The site on this DUF4142 domain-containing protein from Desulfomonile tiedjei poses a problem of mixed chemistry. Leucine, isoleucine, valine and threonine side chains lie among aspartates and glutamates, on helices and an adjoining loop. A binder has to cover the nonpolar surface without depriving the nearby acids of water or other polar partners.

Target sequence: MKNLILFFSLGLFIIAGPAQGSDQAVFLNAFGETATAYLNDSFLLLGTTADGFVANIVSKETANEIVKNVQKRVRVIRAKLKAVSNTRISDVDRRLIGLLEQSYACMDHQAWALMKYLAEKSPDSARRFESQRTECLQKLKRVAEFYSTLPPSPELPEPLSTR

Starting design, a minibinder of 71 residues: MAEKYKELLEDLKKLVKMAGKNKERKVSAFEAVIEFFRVLAKNAKNEEEEKAAREIKDELEDYKEELEKED

The two are predicted to dock like this:
């Protein structure tokens, strides 16, 4: 709860007036980078929780609470990505927001599959979790590839300032 | 028991490493790891496990506070 509120308070839409194109682009870039960071964090958190459970270091109760907390945050971010996609944004931003939204959907499904494994502990539920985890890793790679293809950003009118 | 959490902590330290040099992201990564151990302590089945998880959580909070003081 505290971490969820603190984490997302930086991403709230605090717009006192009509959005401007260049201000919107700067905001969307910052949101995209923050969402990408948590996407990677959530993937590691789910994996570490699963490994801890298998090793009998993390109880079923602890694992379920951690996974539910991750899933809740993933769902909040996914809803915000959908809301942004319903606004007027550039084609490049739309591609990024779409990739992120699909990646967050995958993380939601991975969290659900992990909870099923925690409950059932069957070979089938383990296989479904691992399959979902592999799919999400591919989504993370696609997001990373997207960023690697972006041109340098020479046009942002920011005070560059730091030395 | 603190030793049994050592592997979890090493895996979760990767969150801090992934944040790179970005102070705000590092603080957020520390907060995520702190929350992990808070939940471990909350759901501990005995006093030994609760203490082990709590000690790790408290140490991480100290590191986060030192990081927040840096510029």
């Amino acid at each position: 709860m505290k971490n969820l509120i603190l984490f997302f308070s930086l991403g709230l839409f605090i717009i006192a007036g009509p959005a401007q194109g260049s201000d919107q682009a700067v905001f969307l870039n910052a949101f995209g980078e923050t969402a990408t960071a948590y996407l990677n964090d959530s993937f590691l958190l789910l994996g570490t929780t699963a490994d801890g459970f298998v090793a009998n270091i993390v109880s079923k109760e602890t694992a379920n609470e951690i996974v539910k907390n991750v899933q809740k945050r993933v769902r909040v971010i996914r809803a915000k990505l959908k809301a942004v996609s319903n606004t007027r944004i550039s084609d490049v931003d739309r591609r990024l927001i779409g990739l992120l939204e699909q990646s967050y959907a995958c993380m939601d499904h991975q969290a659900w599959a992990l909870m099923k494994y925690l409950a059932e502990k069957s070979p089938d539920s383990a296989r479904r979790f691992e399959s979902q985890r592999t799919e999400c890793l591919q989504k993370l790679k696609r997001v990373a590839e997207f960023y690697s293809t972006l041109p340098p950003s020479p046009e942002l009118p920011e005070p560059l300032s730091t030395r | 028991m603190a030793e049994k959490y050592k592997e979890l902590l090493e895996d979760l330290k990767k969150l801090v490493k992934m944040a790179g040099k970005n102070k705000e992201r590092k603080v957020s990564a520390f907060e995520a790891v702190i929350e992990f151990f808070r939940v471990l302590a909350k759901n501990a089945k005995n006093e030994e496990e609760e203490k082990a998880a709590r000690e790790i959580k408290d140490e991480l909070e100290d590191y986060k506070e030192e990081l927040e003081k840096e510029d």

The binder's first helix lies against target residues from Asn40 to Val58, while its second reaches target Glu33 and Ala37 at one end and Thr62, Glu65 and Ile66 at the other. Nothing here is measured at the bench: every structure and every outcome is a computed prediction. Each variant is made from the working design, the best one up to that point.

## Variant 1: F36E

Should F36E be made, recognition of the target is predicted to deteriorate sharply. Binder Phe36, in helix 2, rests against target Ile66, and with glutamate there the complex has no reliable arrangement. The likely cost is a charge placed where a ring covered nonpolar surface. Phe36 stays.

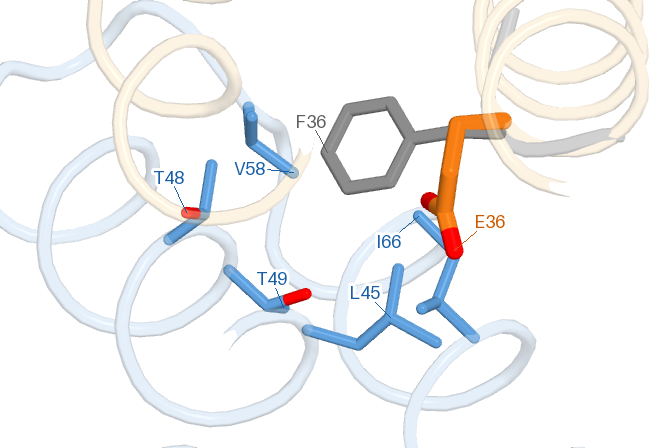
F36E laid onto the earlier design's pose, with the old side chain gray, the new one orange, and target Leu45, Thr48, Thr49, Val58 and Ile66 blue. Throughout, dashed lines are the polar contacts of just the one model drawn; a bond that most other predictions lack is treated as absent in the text.

## Variant 2: L40Y

The verdict on L40Y is that it binds far worse in the model. Binder Leu40, a turn further along helix 2, sits against target Thr62, whereas the tyrosine variant cannot be placed with confidence. A longer, rigid ring with a polar tip probably does not fit this space, and Leu40 is kept.

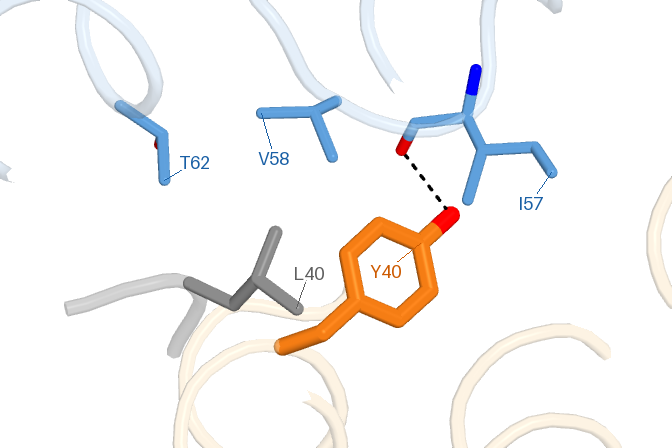
L40Y beside target Ile57, Val58 and Thr62.

## Variant 3: K4R+R25E

Modelling suggests that, with K4R+R25E, the binder loses much of its affinity. Binder Lys4 in helix 1 touches target Ile57, while binder Arg25 in helix 2 lies against target Ala37 and forms a salt bridge with Glu33. The variant has no dependable pose. Reversing the charge opposite Glu33 is a plausible cause, but the mutations are not separated, and both are dropped.

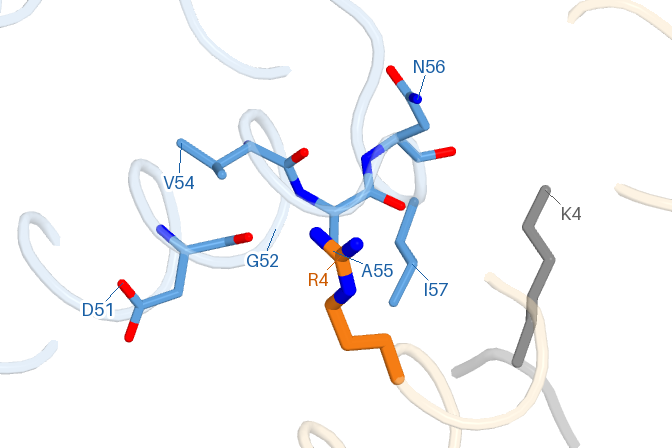
K4R laid onto the earlier design's pose, near target Asp51, Asn56 and Ile57.

## Variant 4: D71N

Relative to the working design, D71N makes the predicted interaction stronger. The binder's last residue lies in a loop and has no lasting contact with the target as either acid or amide. Elsewhere, binder Phe36 gains contact with target Val58, and binder Lys4 leaves target Ile57. Shedding a negative charge may suit an acidic site, but no direct contact explains the gain. D71N is carried forward.

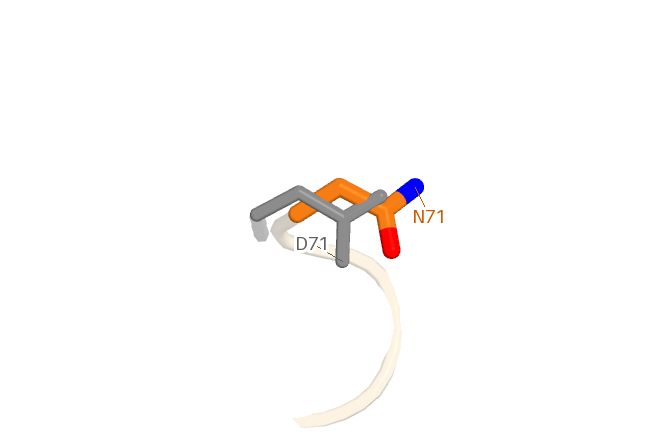
D71N with the old binder laid onto the new pose and no target residue close enough to draw.

## Variant 5: L15Y+R25L

Binding is computed for L15Y+R25L, which hurts it badly. Binder Leu15, in helix 1, nestles against target Asp41, Leu44 and Leu45, and binder Arg25 now touches only target Ala37. No trustworthy complex emerges after the change. Tyrosine may crowd the target's leucines, or leucine may be a poor substitute for the long, charged arginine. Neither mutation is kept.

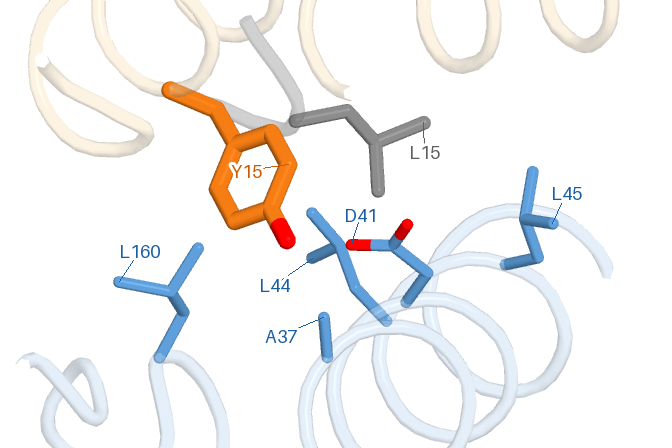
L15Y laid onto the earlier design's pose, near target Asp41, Leu44 and Leu45.

## Variant 6: R25Y

Consider R25Y. It is predicted to weaken binding greatly. The tyrosine keeps the contact with target Ala37 and also meets target Glu33 and Pro157, but the binder shifts. Its Ser28 gains a hydrogen bond to target Asp41 and its Phe36 trades target Val58 for Leu45, while its Leu8 and Leu15 lose target Val58 and Leu45, respectively.

The new contacts apparently do not repay the disturbed nonpolar packing. Arg25 stays.

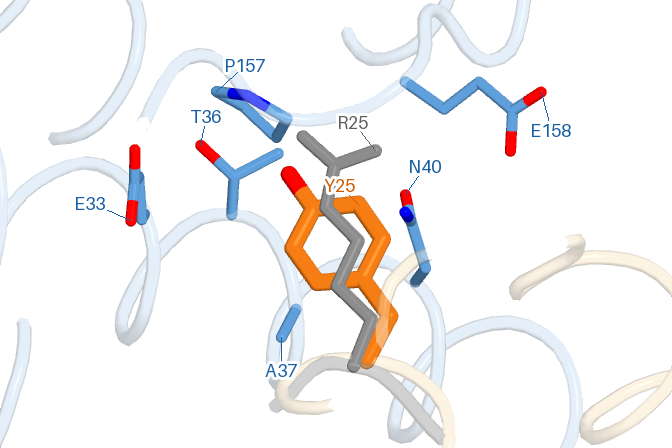
R25Y with the old binder laid onto the new pose, near target Glu33, Ala37 and Pro157.

## Variant 7: K42P

If K42P is made, recognition is expected to fall steeply. Binder Lys42 lies along target Glu65 and pairs with its charge, and the proline variant finds no convincing position on the target. Proline removes the positive charge and lacks the backbone amide hydrogen that a helix uses, so the damage could come from the lost salt bridge, a distorted helix 2, or both. The mutation is dropped.

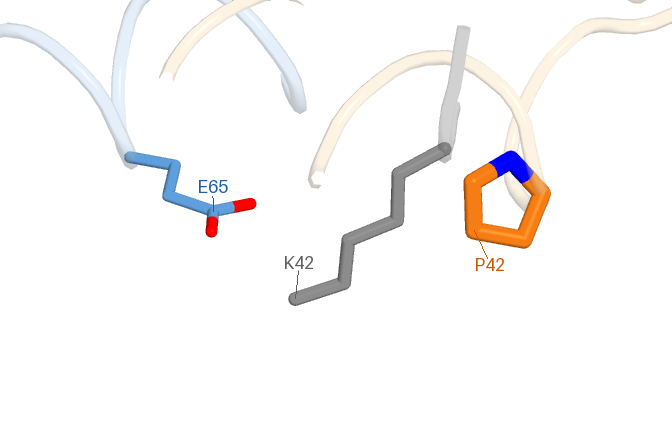
K42P laid onto the earlier design's pose, opposite target Glu65.

## Variant 8: Y5W

For Y5W, the prediction is much poorer binding. Binder Tyr5, near the start of helix 1, leans on Ile57 in the target's loop. With tryptophan the placement is too uncertain to read contacts from. The larger double ring may be hard to accommodate here, and the working design is unchanged.

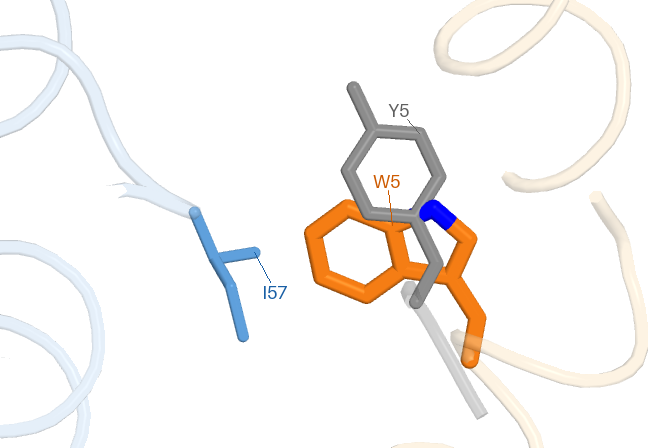
Y5W laid onto the earlier design's pose, beside target Ile57.

## Variant 9: Y5H

Modelling indicates a large loss of affinity upon Y5H. Again the contact between binder Tyr5 and target Ile57 gives way to an unresolved complex. Histidine is smaller than tyrosine, so excess bulk cannot explain both substitutions, and its greater polarity may be the trouble beside an isoleucine. Tyr5 stays.

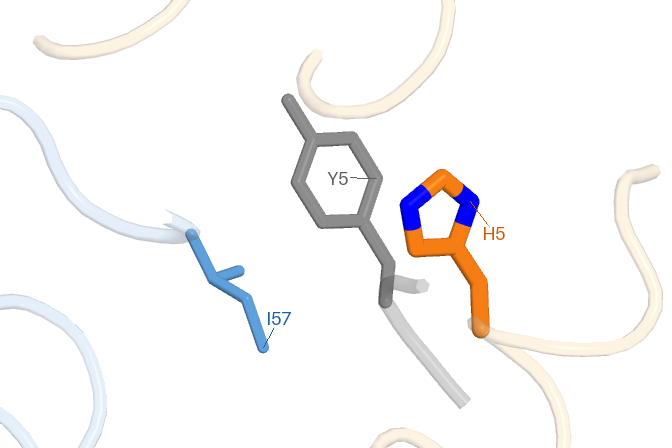
Y5H laid onto the earlier design's pose, beside target Ile57.

## Variant 10: A32Q

Compared with the working design, A32Q strengthens the modelled interaction. Binder Ala32, in helix 2, makes no consistent contact with the target. Glutamine reaches across to lie against target Tyr38 and Asp41 and forms a hydrogen bond with the aspartate. The gain plausibly comes from giving that acid a neutral polar partner while leaving the other contacts in place. A32Q joins D71N in the working design.

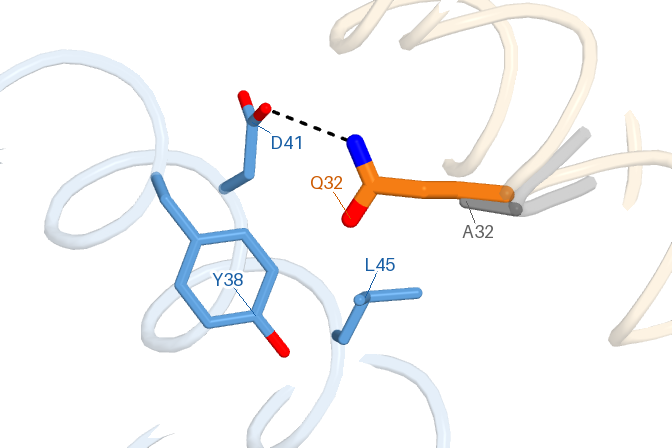
A32Q with target Tyr38, Asp41 and Leu45.

## Variant 11: F30Y+N43H

Binding is evaluated for F30Y+N43H, which helps in the prediction. Both positions are in binder helix 2. Residue 30 has no stable target contact before or after, and His43 does what Asn43 does, touching target Glu61 and Thr62 and hydrogen bonding to Glu65.

These unchanged contacts do not explain the improvement, and neither mutation can be credited alone. Both are carried forward.

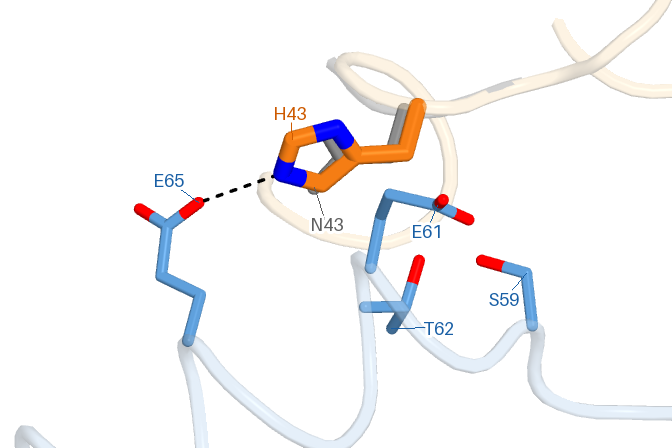
N43H with target Ser59, Glu61, Thr62 and Glu65.

## Variant 12: L15V+H43M

Take L15V+H43M. The pair does heavy damage to predicted binding. Binder Val15 still touches target Asp41 and Leu44 but falls short of Leu45. Binder Met43 lies against target Glu61, Thr62 and Glu65 without histidine's hydrogen bond.

Elsewhere, binder Leu8 and Phe36 lose target Val58, binder Arg38 loses a salt bridge to target Glu65, and binder Asp11 nears the like-charged target Asp51. New contacts from binder Leu8 to target Ile57 and from binder Leu12 to target Leu45 apparently do not compensate. Either mutation could be responsible, and both are dropped.

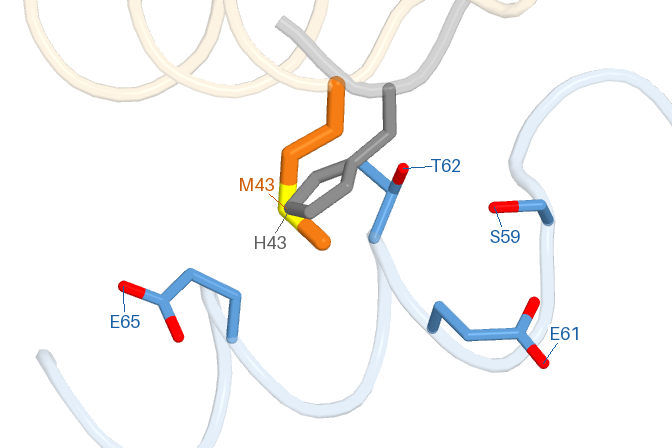
H43M with target Ser59, Glu61, Thr62 and Glu65.

## Variant 13: L15G

Should L15G be made, modelled recognition deteriorates severely. Without a side chain, binder residue 15 only grazes target Asp41 and Leu44 and loses Leu45. Binder Leu8 picks up target Thr48 and Ile57, and binder Leu12 reaches target Leu45, but binder Leu8 and Phe36 leave target Val58 and binder Lys14 leaves target Leu44.

This mutation alone shows that Leu15 matters in the model, probably by filling the space over the target's leucines, though glycine may also loosen the helix. Leu15 stays.

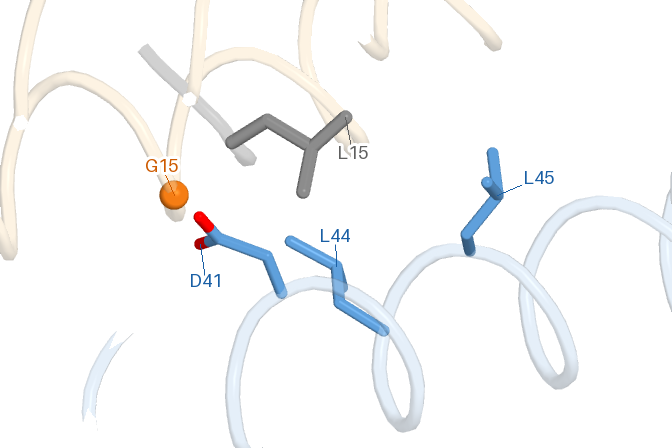
L15G opposite target Asp41, Leu44 and Leu45.

## Variant 14: A41L+E48D

The finding for A41L+E48D is that predicted binding stays about the same. Binder positions 41, in helix 2, and 48, in helix 3, have no persistent contact with the target in either form, which may be why they tolerate change. Binder Leu8 gains contact with target Ile57 to no evident benefit. The pair is not adopted.

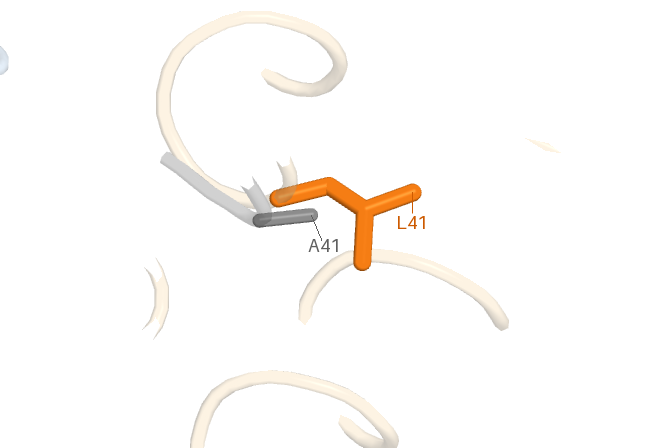
A41L, with no target residue close enough to draw.

## Variant 15: K4I

Modelling suggests that the binder retains its affinity upon K4I. In the working design, binder Lys4 is once more against target Ile57, whereas isoleucine only brushes it. Thinning this contact at the start of helix 1 seems to cost little, and a more hydrophobic residue brings no advantage. Lys4 stays.

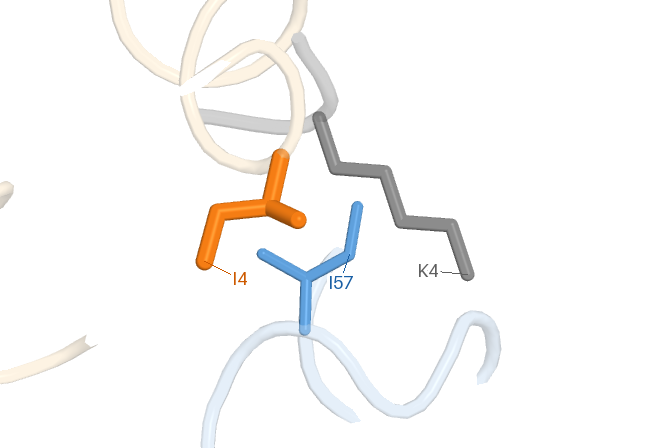
K4I beside target Ile57.

## Variant 16: D11K

Relative to the working design, D11K makes the computed interaction neither stronger nor weaker. Binder Asp11, in helix 1, skims target Leu44 and Thr48. Lysine forms a salt bridge with target Asp51, while binder Lys14 loses contact with target Leu44. The changes may cancel, or the ion pair may be worth little in competition with water. D11K is not adopted.

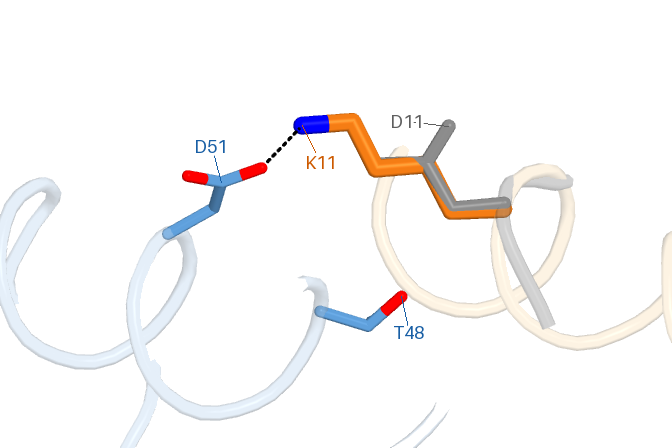
D11K with target Thr48 and Asp51.

## Variant 17: V33I

Binding is modelled for V33I, which neither helps nor hurts. Although it sits next to Gln32 in binder helix 2, residue 33 makes no regular contact with the target as valine or isoleucine. The extra carbon presumably has nothing to offer the interface, and Val33 is kept.

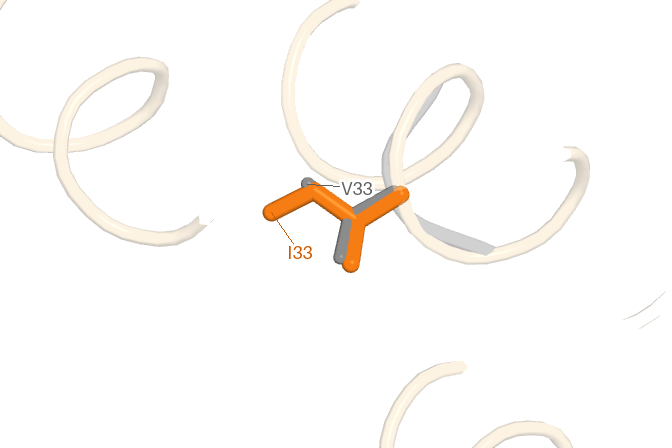
V33I, with no target residue near enough to show.

## Variant 18: Y5L

Consider Y5L. It leaves predicted binding about where it is, even though leucine has only a glancing contact with target Ile57, on which binder Tyr5 rests. An aromatic ring therefore seems unnecessary here. Leucine may avoid both the bulk of tryptophan and the polarity of histidine, although those two were tried in an earlier working design. Tyr5 stays.

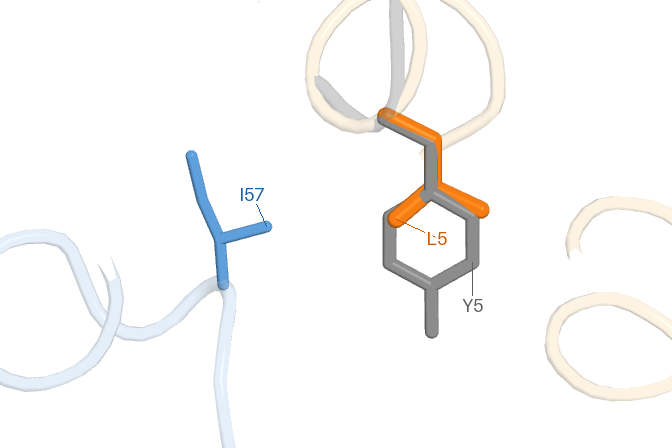
Y5L beside target Ile57.

## Variant 19: D11K+K14I

If D11K+K14I is made, recognition is expected to continue essentially unaltered. In place of Asp11's faint contacts, binder Lys11 lies against target Thr48 and forms a salt bridge with target Asp51. Binder Ile14 covers target Leu44 as Lys14 does, and binder Leu8 gains target Ile57.

Even with the Leu44 contact preserved there is no gain, which suggests that this salt bridge adds little. Neither mutation is carried forward.

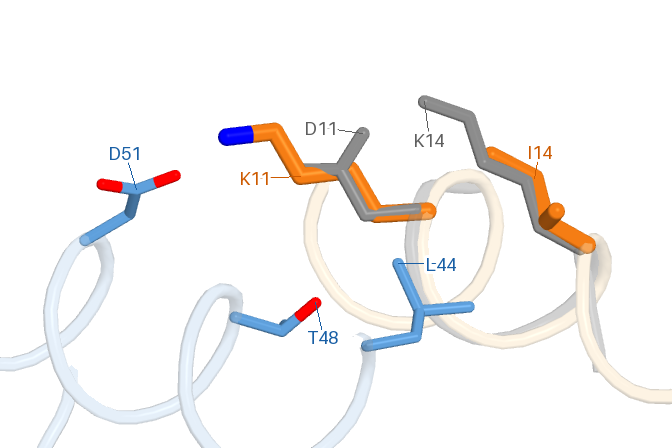
D11K+K14I with target Leu44, Thr48 and Asp51.

## What the predictions favor

The best design is that of variant 11, which carries F30Y+A32Q+N43H+D71N. It is predicted to bind far better than the start, and its interface is modelled with confidence.

Final sequence: MAEKYKELLEDLKKLVKMAGKNKERKVSAYEQVIEFFRVLAKHAKNEEEEKAAREIKDELEDYKEELEKEN

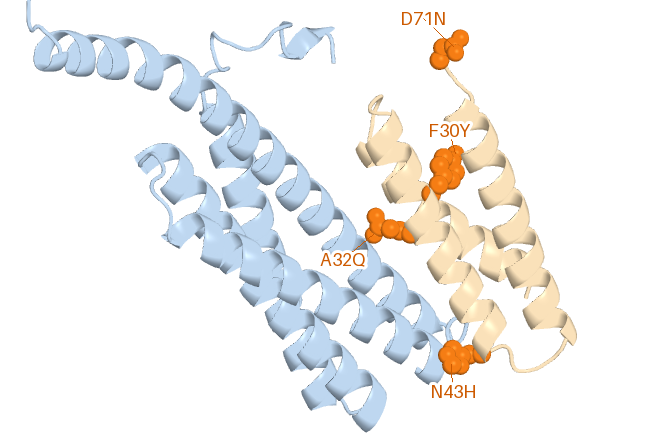
The whole final complex, with the target pale blue, the binder pale orange, and the side chains that differ from the start as orange spheres.

The predictions favor a closely fitted nonpolar core supplied by two binder helices. From helix 1, Leu15 covers target Asp41, Leu44 and Leu45. From helix 2, Phe36 covers target Val58 and Ile66, and Leu40 covers target Val58 and Thr62. Binder Leu8, Leu12, Met18 and Val39 extend this surface, though no variant tests them. Binder position 5, beside target Ile57, accepts tyrosine or leucine.

Around that core, the predictions favor polar partners for target Asp41 and Glu65. Binder Gln32 hydrogen bonds to Asp41 and is the clearest gain traceable to a contact. Target Glu65 takes salt bridges from binder Arg38 and Lys42 and a hydrogen bond from binder His43, whose benefit is seen only together with Tyr30. Arginine is also favored at binder position 25: it has no steady contact in the final complex, yet every variant that replaces it fares far worse. At the binder's end, asparagine is preferred to aspartate.

The binder changes to avoid, by these predictions, are an acid at 36, a bulky ring at 40, removal of the side chain at 15, proline at 42, and tryptophan or histidine at 5. Extra contacts are no guarantee either, since a salt bridge to target Asp51 brings no predicted gain, and the wider reach of binder Tyr25 comes with a shifted pose and much weaker modelled binding.